# A nanobody against dTTP/UTP pyrophosphatase, side chain by side chain

The target is dTTP/UTP pyrophosphatase, possibly a single domain of it: MRIVLASASLRRQELLKRLYNRFDIIISNFDEESVKYNGSPEEYVKELSNGKALDVAQTLDDGAIVIAADTIVVHDNNILLKPKDENDAEKMLKSLSGDIHHVYSGVTVVNTYNGKIVNEAVVTEVKFSELKDEEIKRYIKTGEPMDKAGAYGIQGYGGIFVEKINGSYYNVVGLPLNKLKNMLEEVM

The starting binder is a nanobody of 118 residues: QVQLVEYGGGSVQAGGYLRLSCVASGSLSNVFMLGWYRQAPGKERELVASILSGGNTIYADSVKGRFTISRDNAKNTVYLQMNSLKPEDTAVYYCAAILKTANGEPYWGQGTQVTVSS

The two are predicted to dock like this:
């Protein structure tokens, strides 16, 4: 049975190794701007992951299980995407300092052998401790924020900012492994 | 809504051939996968062959090399050419449409009987 991860994210690739020894990586050409945010983070990430999974699945010339995910950080009803530059990263981290935010991931699994499509969202609540300006500046110099939603990575140096979480740790990294395992069972 | 009507079933001797067609109507732009499933008595419905929206095809191992799926977009019709038929191919054959909508149910035709005698 062929497994395909429709994601360029190295974090998701590393996490998926917990479930499969081998899988292919095929990056989606889905137009993410075609999905409009309507105030529901859950629906937004579900639609993004669905579009990515189906875009990759339609290109395959043999059967596969296709997995896609999309992750956003939500604070004060605002979506925090990847920072555009270091100044943007600093603004994001200052806004999260000492406060609670939520990480949403949408996950879609497509089984092209039987046509089943499962689409779910997972949320984790994250609390940051108060961050000092010099801590933020040192962190940004590592480069770690620049390819991550909300300008931080819990599995790396940014982990020192996280006081506690309520929900899946792996969801915050970018692939909610427990939910994904259950979804993979459901699509069979 | 999508509606599917199958044609072309019947009885043949082993080694023979049949061509099934499935005429699709309704809103087809959101179809991810169009294909043929079959169900023998007492068995679960299984995929036979499908065409994905990108044009690529998938076949069950039991029919590879014997069956060919094709699509005529102008007629909204999907065909299944079945060659070298075997008694174990005896089943009700269903056309199915699967939409790009997550967690949605497939649209099914009413089915057409294929009987292959030895």

Numbering runs sequentially along each chain, without an antibody scheme. All structures and binding effects here are model predictions, and experiments might show otherwise.

The site on the target includes a helical stretch from Glu47 to Thr59, the loop after it, and a strand-and-loop segment from Val110 to Asn119. Of the nanobody's three binding loops, CDR1 places Phe32 between the helix and that segment, CDR2 meets the end of the helix, and CDR3 lies beside target Asn50, Ile117 and Asn119. Each design is built from the best so far, the current lead, and compared with it.

## The three binding loops

Ala102Pro is predicted to render the binder much stickier toward the target. In CDR3, Ala102 touches only target Asn119, whereas proline also reaches target Asn50 and Ile117. The larger nonpolar side chain probably helps by spanning the space between helix and strand. This design becomes the current lead.

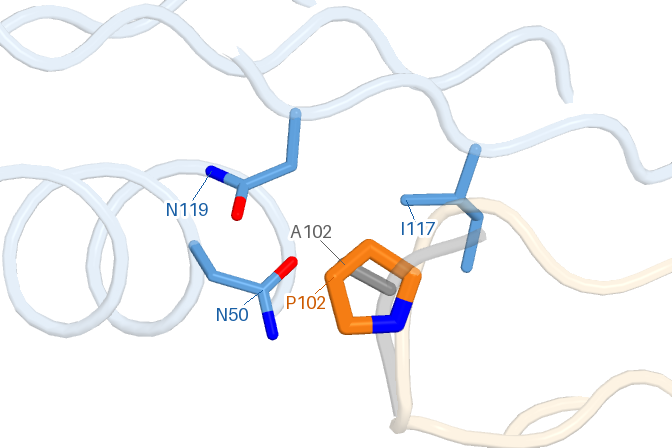
Ala102Pro beside target Asn50, Ile117 and Asn119, with the old side chain gray, the new one orange and target residues blue. Dashes in these pictures mark polar contacts in a single prediction; only those that persist from model to model count as bonds in the text.

If Phe32Pro, Leu52Ile and Pro106Met are engineered in together, the target is expected to find the binder a far looser partner. The model cannot place this design reliably. Losing the binder's Phe32 ring from target Leu54, Ala57 and Gln58 is a plausible cause, but the replacements cannot be separated.

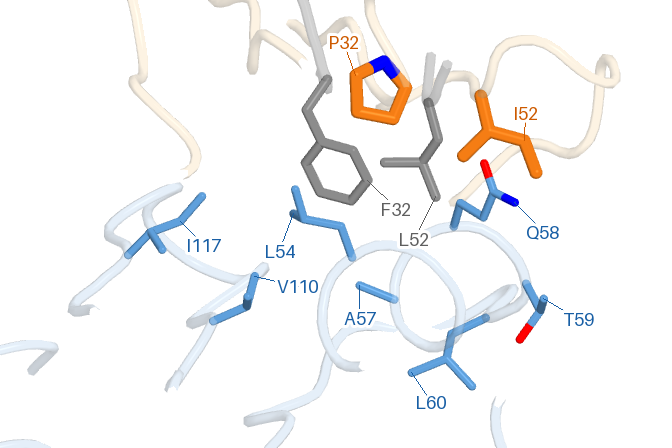
Phe32Pro and Leu52Ile with target Leu54, Ala57, Gln58, Val110 and Ile117.

Per the model, binding after Asn103Gly moves downward. The binder's Asn103 pairs backbone to backbone with target Ile117 and hydrogen-bonds to the backbone of target Asn119. Glycine keeps no steady contact, and neighbouring Pro102 loses target Ile117. CDR3 seems to give up an anchor with little to compensate.

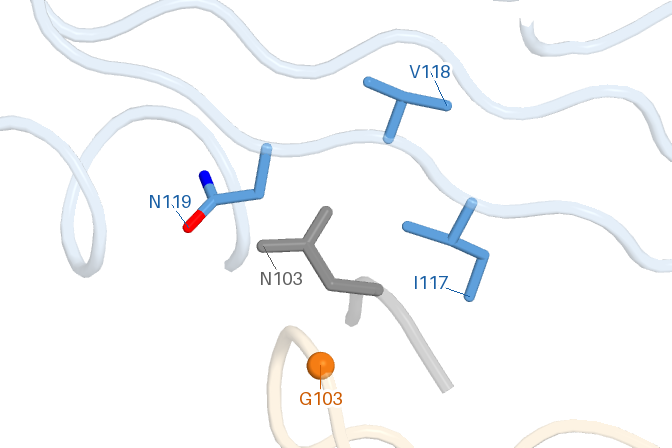
Asn103Gly beside target Ile117, Val118 and Asn119.

Here Asn56Gly and Thr57Phe are examined, and predicted binding is enhanced by the pair. In CDR2, Asn56 bonds to the backbone of target Thr59, while Gly56 pairs with the backbone of target Gln58. Thr57 only grazes target Asp61, but the Phe57 backbone bonds to both Asp61 and Asp62. The loop appears to settle into closer main-chain pairing, though neither replacement can take sole credit. Both are carried forward.

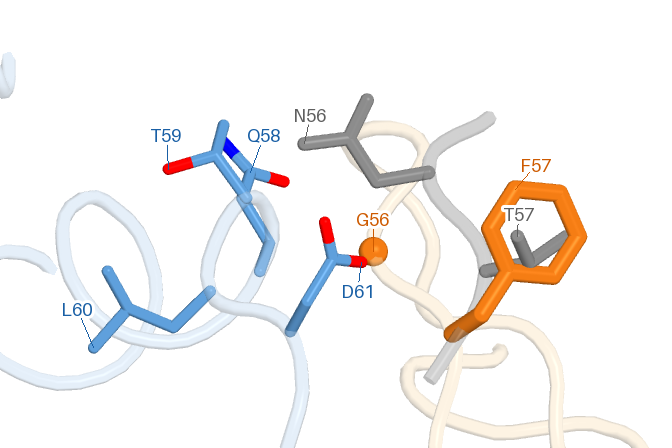
Asn56Gly and Thr57Phe with target Gln58, Thr59, Leu60 and Asp61.

The Phe57Tyr design should bind about as well as the current lead, by prediction. The binder's backbone bonds to target Asp61 and Asp62 persist, and the added hydroxyl finds no partner. This suggests that position 57 works mainly through its main chain. Phe57 stays.

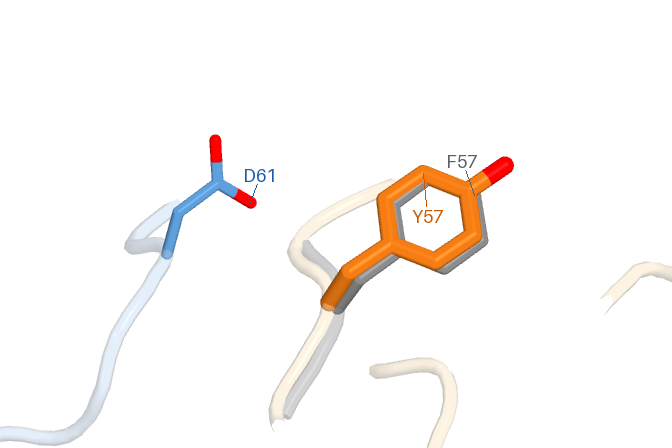
Phe57Tyr beside target Asp61.

## The helix and the neighbouring strand

If you make Phe32Leu, predicted binding goes down. The binder's Phe32 lies against target Leu54, Ala57, Gln58, Val110, Thr112 and Ile117, a largely nonpolar hollow. Leucine retains only Leu54 and Gln58. It is suitably hydrophobic but apparently too small to reach across.

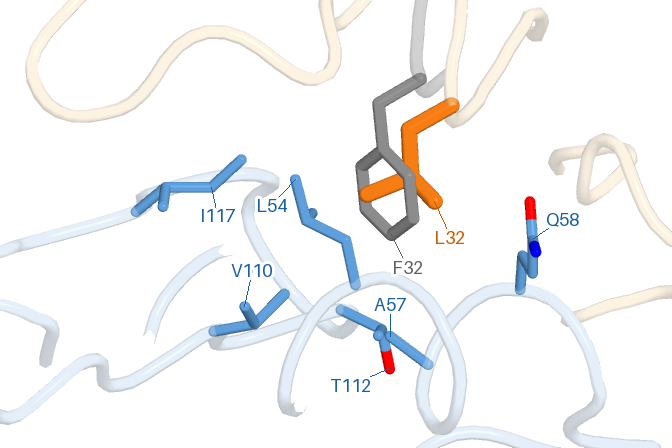
Phe32Leu among target Leu54, Ala57, Gln58, Val110, Thr112 and Ile117.

Together, Gly54Asn, Gly55Asp and Phe57Leu render the modelled binder far less sticky. Both binder glycines pair with the backbone of target Gln58. Asn54 still bonds there, but Asp55 loses contact, and Leu57 merely brushes target Asp61, without the former backbone bonds. A new salt bridge from binder Lys64 to target Asp62 does not compensate. The turn may need backbone angles that glycine adopts most easily.

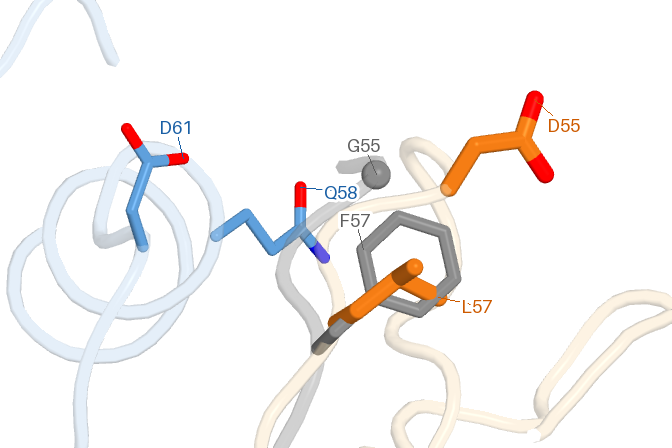
Gly55Asp and Phe57Leu with target Gln58 and Asp61.

If Ser53Lys, Pro102Val and Asn103Asp are introduced, the target is predicted to find a much looser partner. No dependable binding position emerges. The replacements disturb both the binder's Ser53 hydrogen bond to target Gln58 and the CDR3 residues facing target Ile117 and Asn119, so the cause is unresolved.

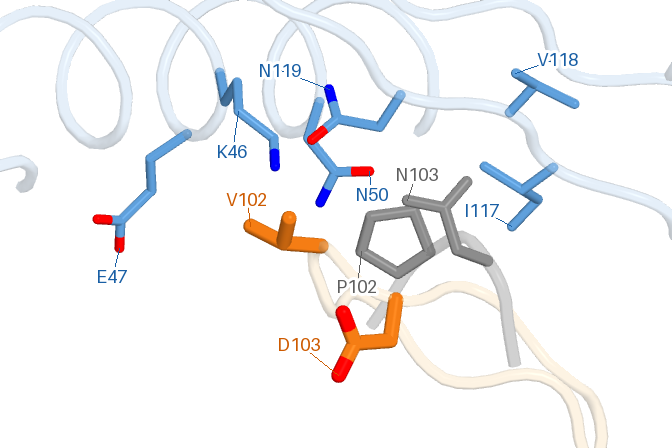
Pro102Val and Asn103Asp near target Glu47, Asn50, Ile117 and Asn119.

Per the model, binding after Asn103Val moves sharply downward. Valine rests against target Ile117 and Asn119 but makes none of the asparagine's hydrogen bonds, and binder Leu52 slips off target Gln58 and Thr112. Nonpolar bulk seems a poor substitute for polar bonding along this strand.

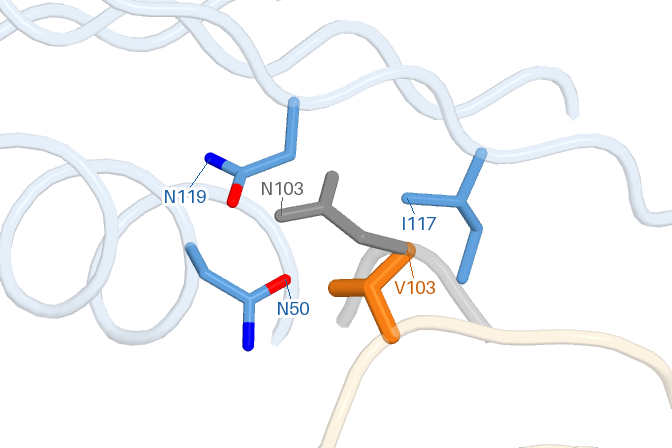
Asn103Val with target Asn50, Ile117 and Asn119, the old binder laid onto the new pose.

Next Phe32Tyr is examined, and computed binding is greatly diminished by it. The ring keeps target Leu54, Val110 and Ile117 but loses Ala57, Gln58 and Thr112. Binder Gly55 and Gly56 also lose their bonds to target Gln58. The hollow probably has neither room nor a polar partner for the hydroxyl, and the misfit may spread to CDR2.

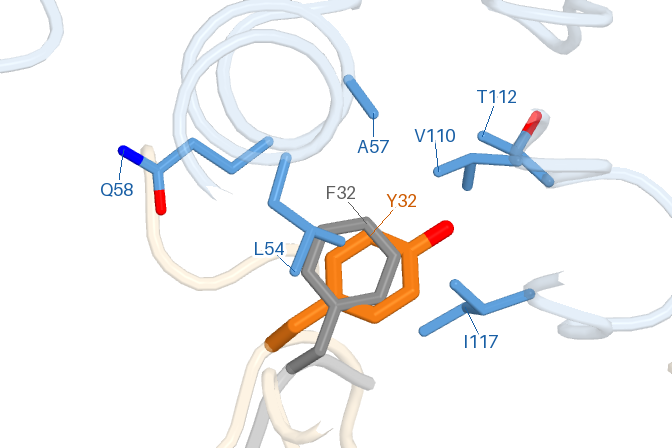
Phe32Tyr among target Leu54, Ala57, Gln58, Val110, Thr112 and Ile117.

## CDR2 and the end of the helix

The design with Ser53Gly, Gly54Asp and Phe57Thr is expected to bind far less tightly than the current lead. The model finds no convincing arrangement for it. All three binder positions had bonded to target Gln58, Asp61 or Asp62, so any of the replacements could contribute.

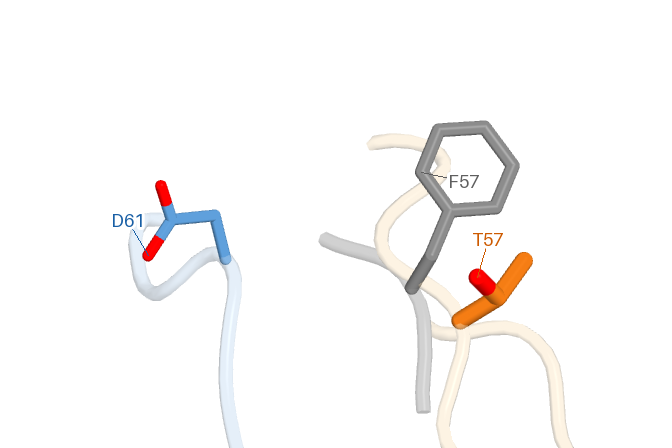
Phe57Thr beside target Asp61.

If you make Gly54Ser alone, modelled binding goes down. Serine touches target Gln58 and bonds to its backbone, replacing glycine's backbone-to-backbone link. Meanwhile binder Phe32 loses target Val110 and Thr112, and binder Met33 loses target Gly115. Even a small side chain here seems to shift the nanobody out of its fit.

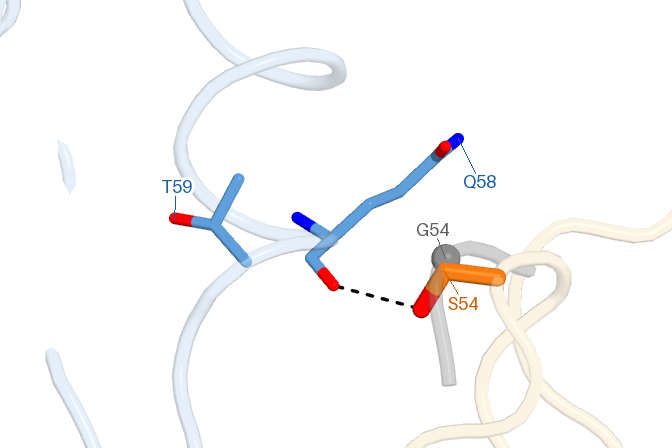
Gly54Ser beside target Gln58 and Thr59.

## CDR2 and CDR3 across the site

Combining Gly54His, Pro102Ile and Asn103Phe is predicted to leave the binder much less sticky. Its position on the target becomes uncertain. Bulk at binder position 54 and nonpolar bulk at 103 echo earlier single replacements, but this design cannot apportion the loss.

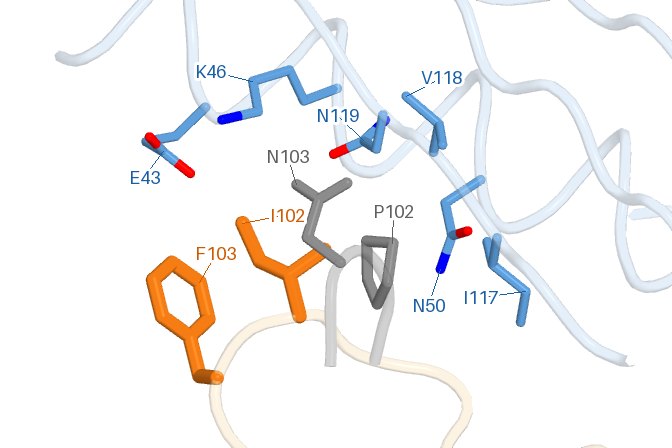
Pro102Ile and Asn103Phe near target Asn50, Ile117 and Asn119, laid onto the earlier design's pose.

If Phe57Leu, Asn103Gly and Pro106Arg are engineered in, the target is expected to find the binder a tighter partner. Leu57 keeps the backbone bonds to target Asp61 and Asp62, so no ring is needed for them. Gly103 gives up the asparagine's bonds and only skims the target. Arg106, however, hydrogen-bonds to the backbone of target Gly115, where proline had no steady contact, and binder Pro102 exchanges target Ile117 for Glu47.

Asn103Gly alone lowered predicted binding in an earlier lead, so the long arginine may supply an alternative anchor, although no design isolates it. All three replacements enter the current lead.

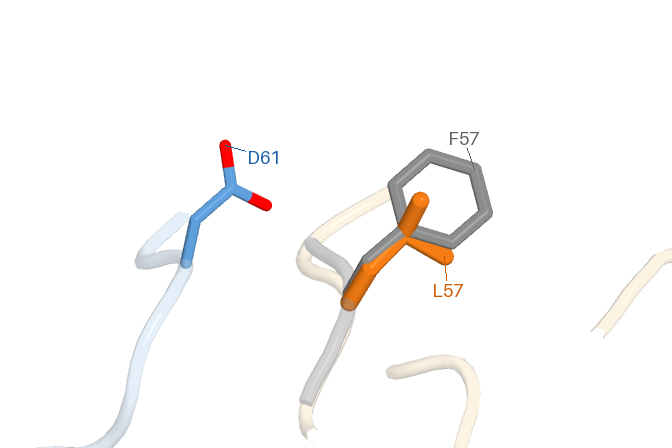
Phe57Leu beside target Asp61.

Per the model, binding after Phe32Glu moves steeply downward. No reliable complex is obtained. Glutamate would put a charge where the ring lay against target Leu54, Val110 and Ile117, and burying it among those hydrophobic side chains is probably costly.

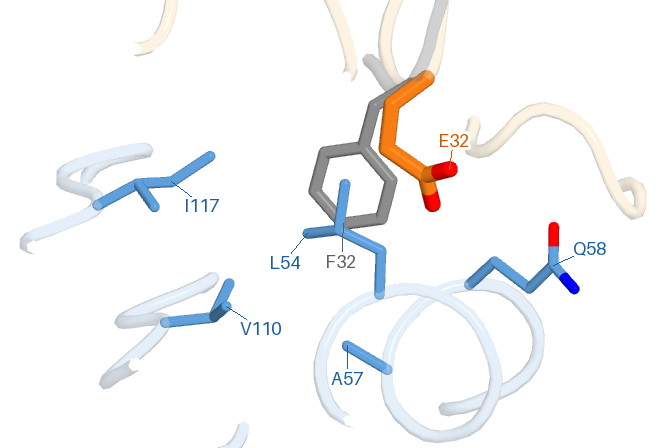
Phe32Glu with target Leu54, Ala57, Gln58, Val110 and Ile117, laid onto the earlier design's pose.

Here Leu52Ile and Gly104Phe are examined, and predicted binding is strongly diminished by them. Ile52 keeps leucine's contacts with target Gln58 and Thr112. Phe104 presses on target Asn50, Leu54 and Ile117, where glycine only grazed Ile117. Yet binder Gly55 and Gly56 lose their bonds to target Gln58, and binder Leu57 loses its bond to target Asp61. Either the added ring or the branching at 52 could be displacing CDR2.

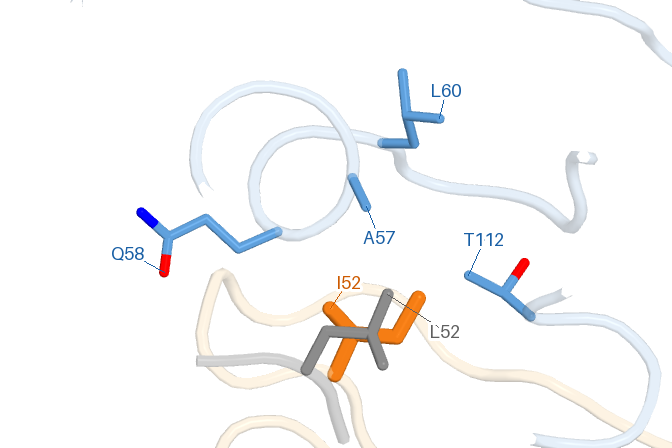
Leu52Ile with target Ala57, Gln58, Leu60 and Thr112.

The Pro102Ile design should, according to the model, bind about as well as the current lead. Isoleucine keeps target Glu47, Asn50 and Asn119 and adds Lys46, while the backbone of binder Gly103 bonds to target Asn119. These additions bring no clear gain, but they suggest that nonpolar coverage can serve here without proline's ring. Pro102 stays.

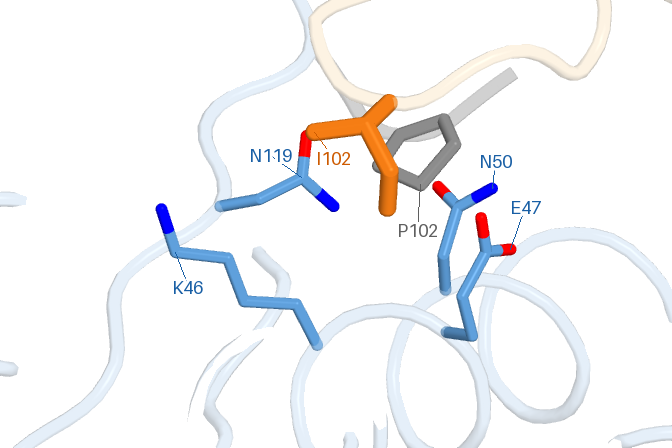
Pro102Ile with target Lys46, Glu47, Asn50 and Asn119.

If you make Leu52Ser, Pro102His and Arg106Thr, computed binding goes down a long way. Ser52 bonds to the backbone of target Gln58 but loses Thr112. His102 leaves the target helix for Val118 and Asn119, and Thr106 loses the bond to target Gly115. Binder Tyr37 also loses its bond to target Asn114. Several supports go at once, so no single cause stands out.

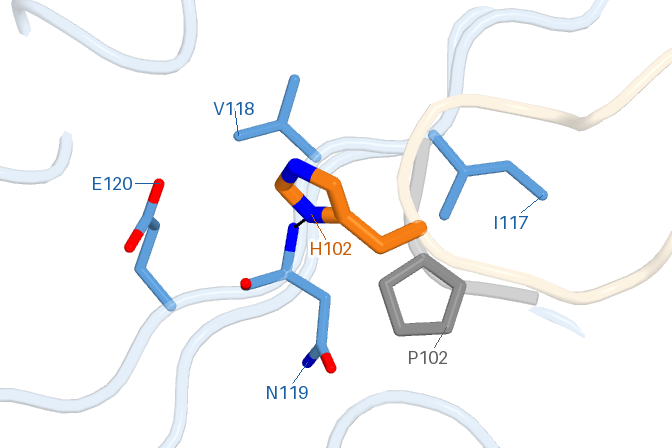
Pro102His with target Ile117, Val118, Asn119 and Glu120, the old binder laid onto the new pose.

## The whole interface

The best design overall carries Asn56Gly, Thr57Leu, Ala102Pro, Asn103Gly and Pro106Arg. It is predicted to bind far better than the starting nanobody, with a confidently modelled interface.

Its sequence is: QVQLVEYGGGSVQAGGYLRLSCVASGSLSNVFMLGWYRQAPGKERELVASILSGGGLIYADSVKGRFTISRDNAKNTVYLQMNSLKPEDTAVYYCAAILKTPGGERYWGQGTQVTVSS

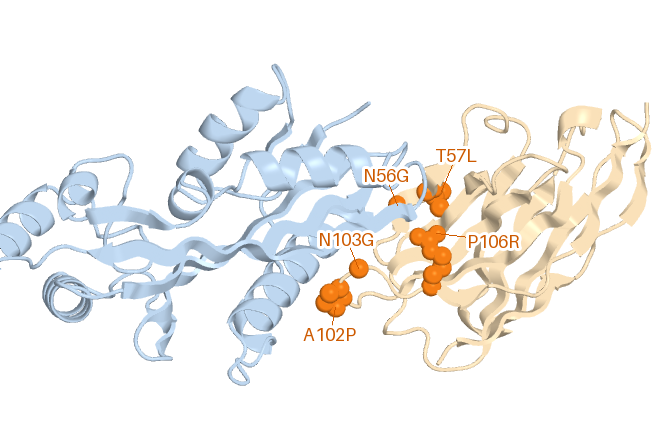
The whole final complex, target pale blue and binder pale orange, with side chains that differ from the start as orange spheres.

The predictions favor phenylalanine at binder position 32, filling the hollow around target Leu54, Val110 and Ile117. Smaller, hydroxyl-bearing and charged alternatives all fare worse. In CDR2 they favor Leu52 against target Gln58 and Thr112, Ser53 bonding to target Gln58, and glycines at 54 to 56 pairing with its backbone, though of these positions only 54 is tested alone. Binder position 57 accepts phenylalanine, tyrosine or leucine, provided its backbone still meets target Asp61 and Asp62.

In CDR3, the predictions favor proline or isoleucine at 102, bridging target Asn50 and Asn119. They also favor a hydrogen-bonded anchor on the target backbone, from either Asn103 or, alongside Gly103, Arg106. The changes to avoid are a side chain at binder position 54, nonpolar bulk at 103, and extra packing that comes at the expense of CDR2's backbone bonds.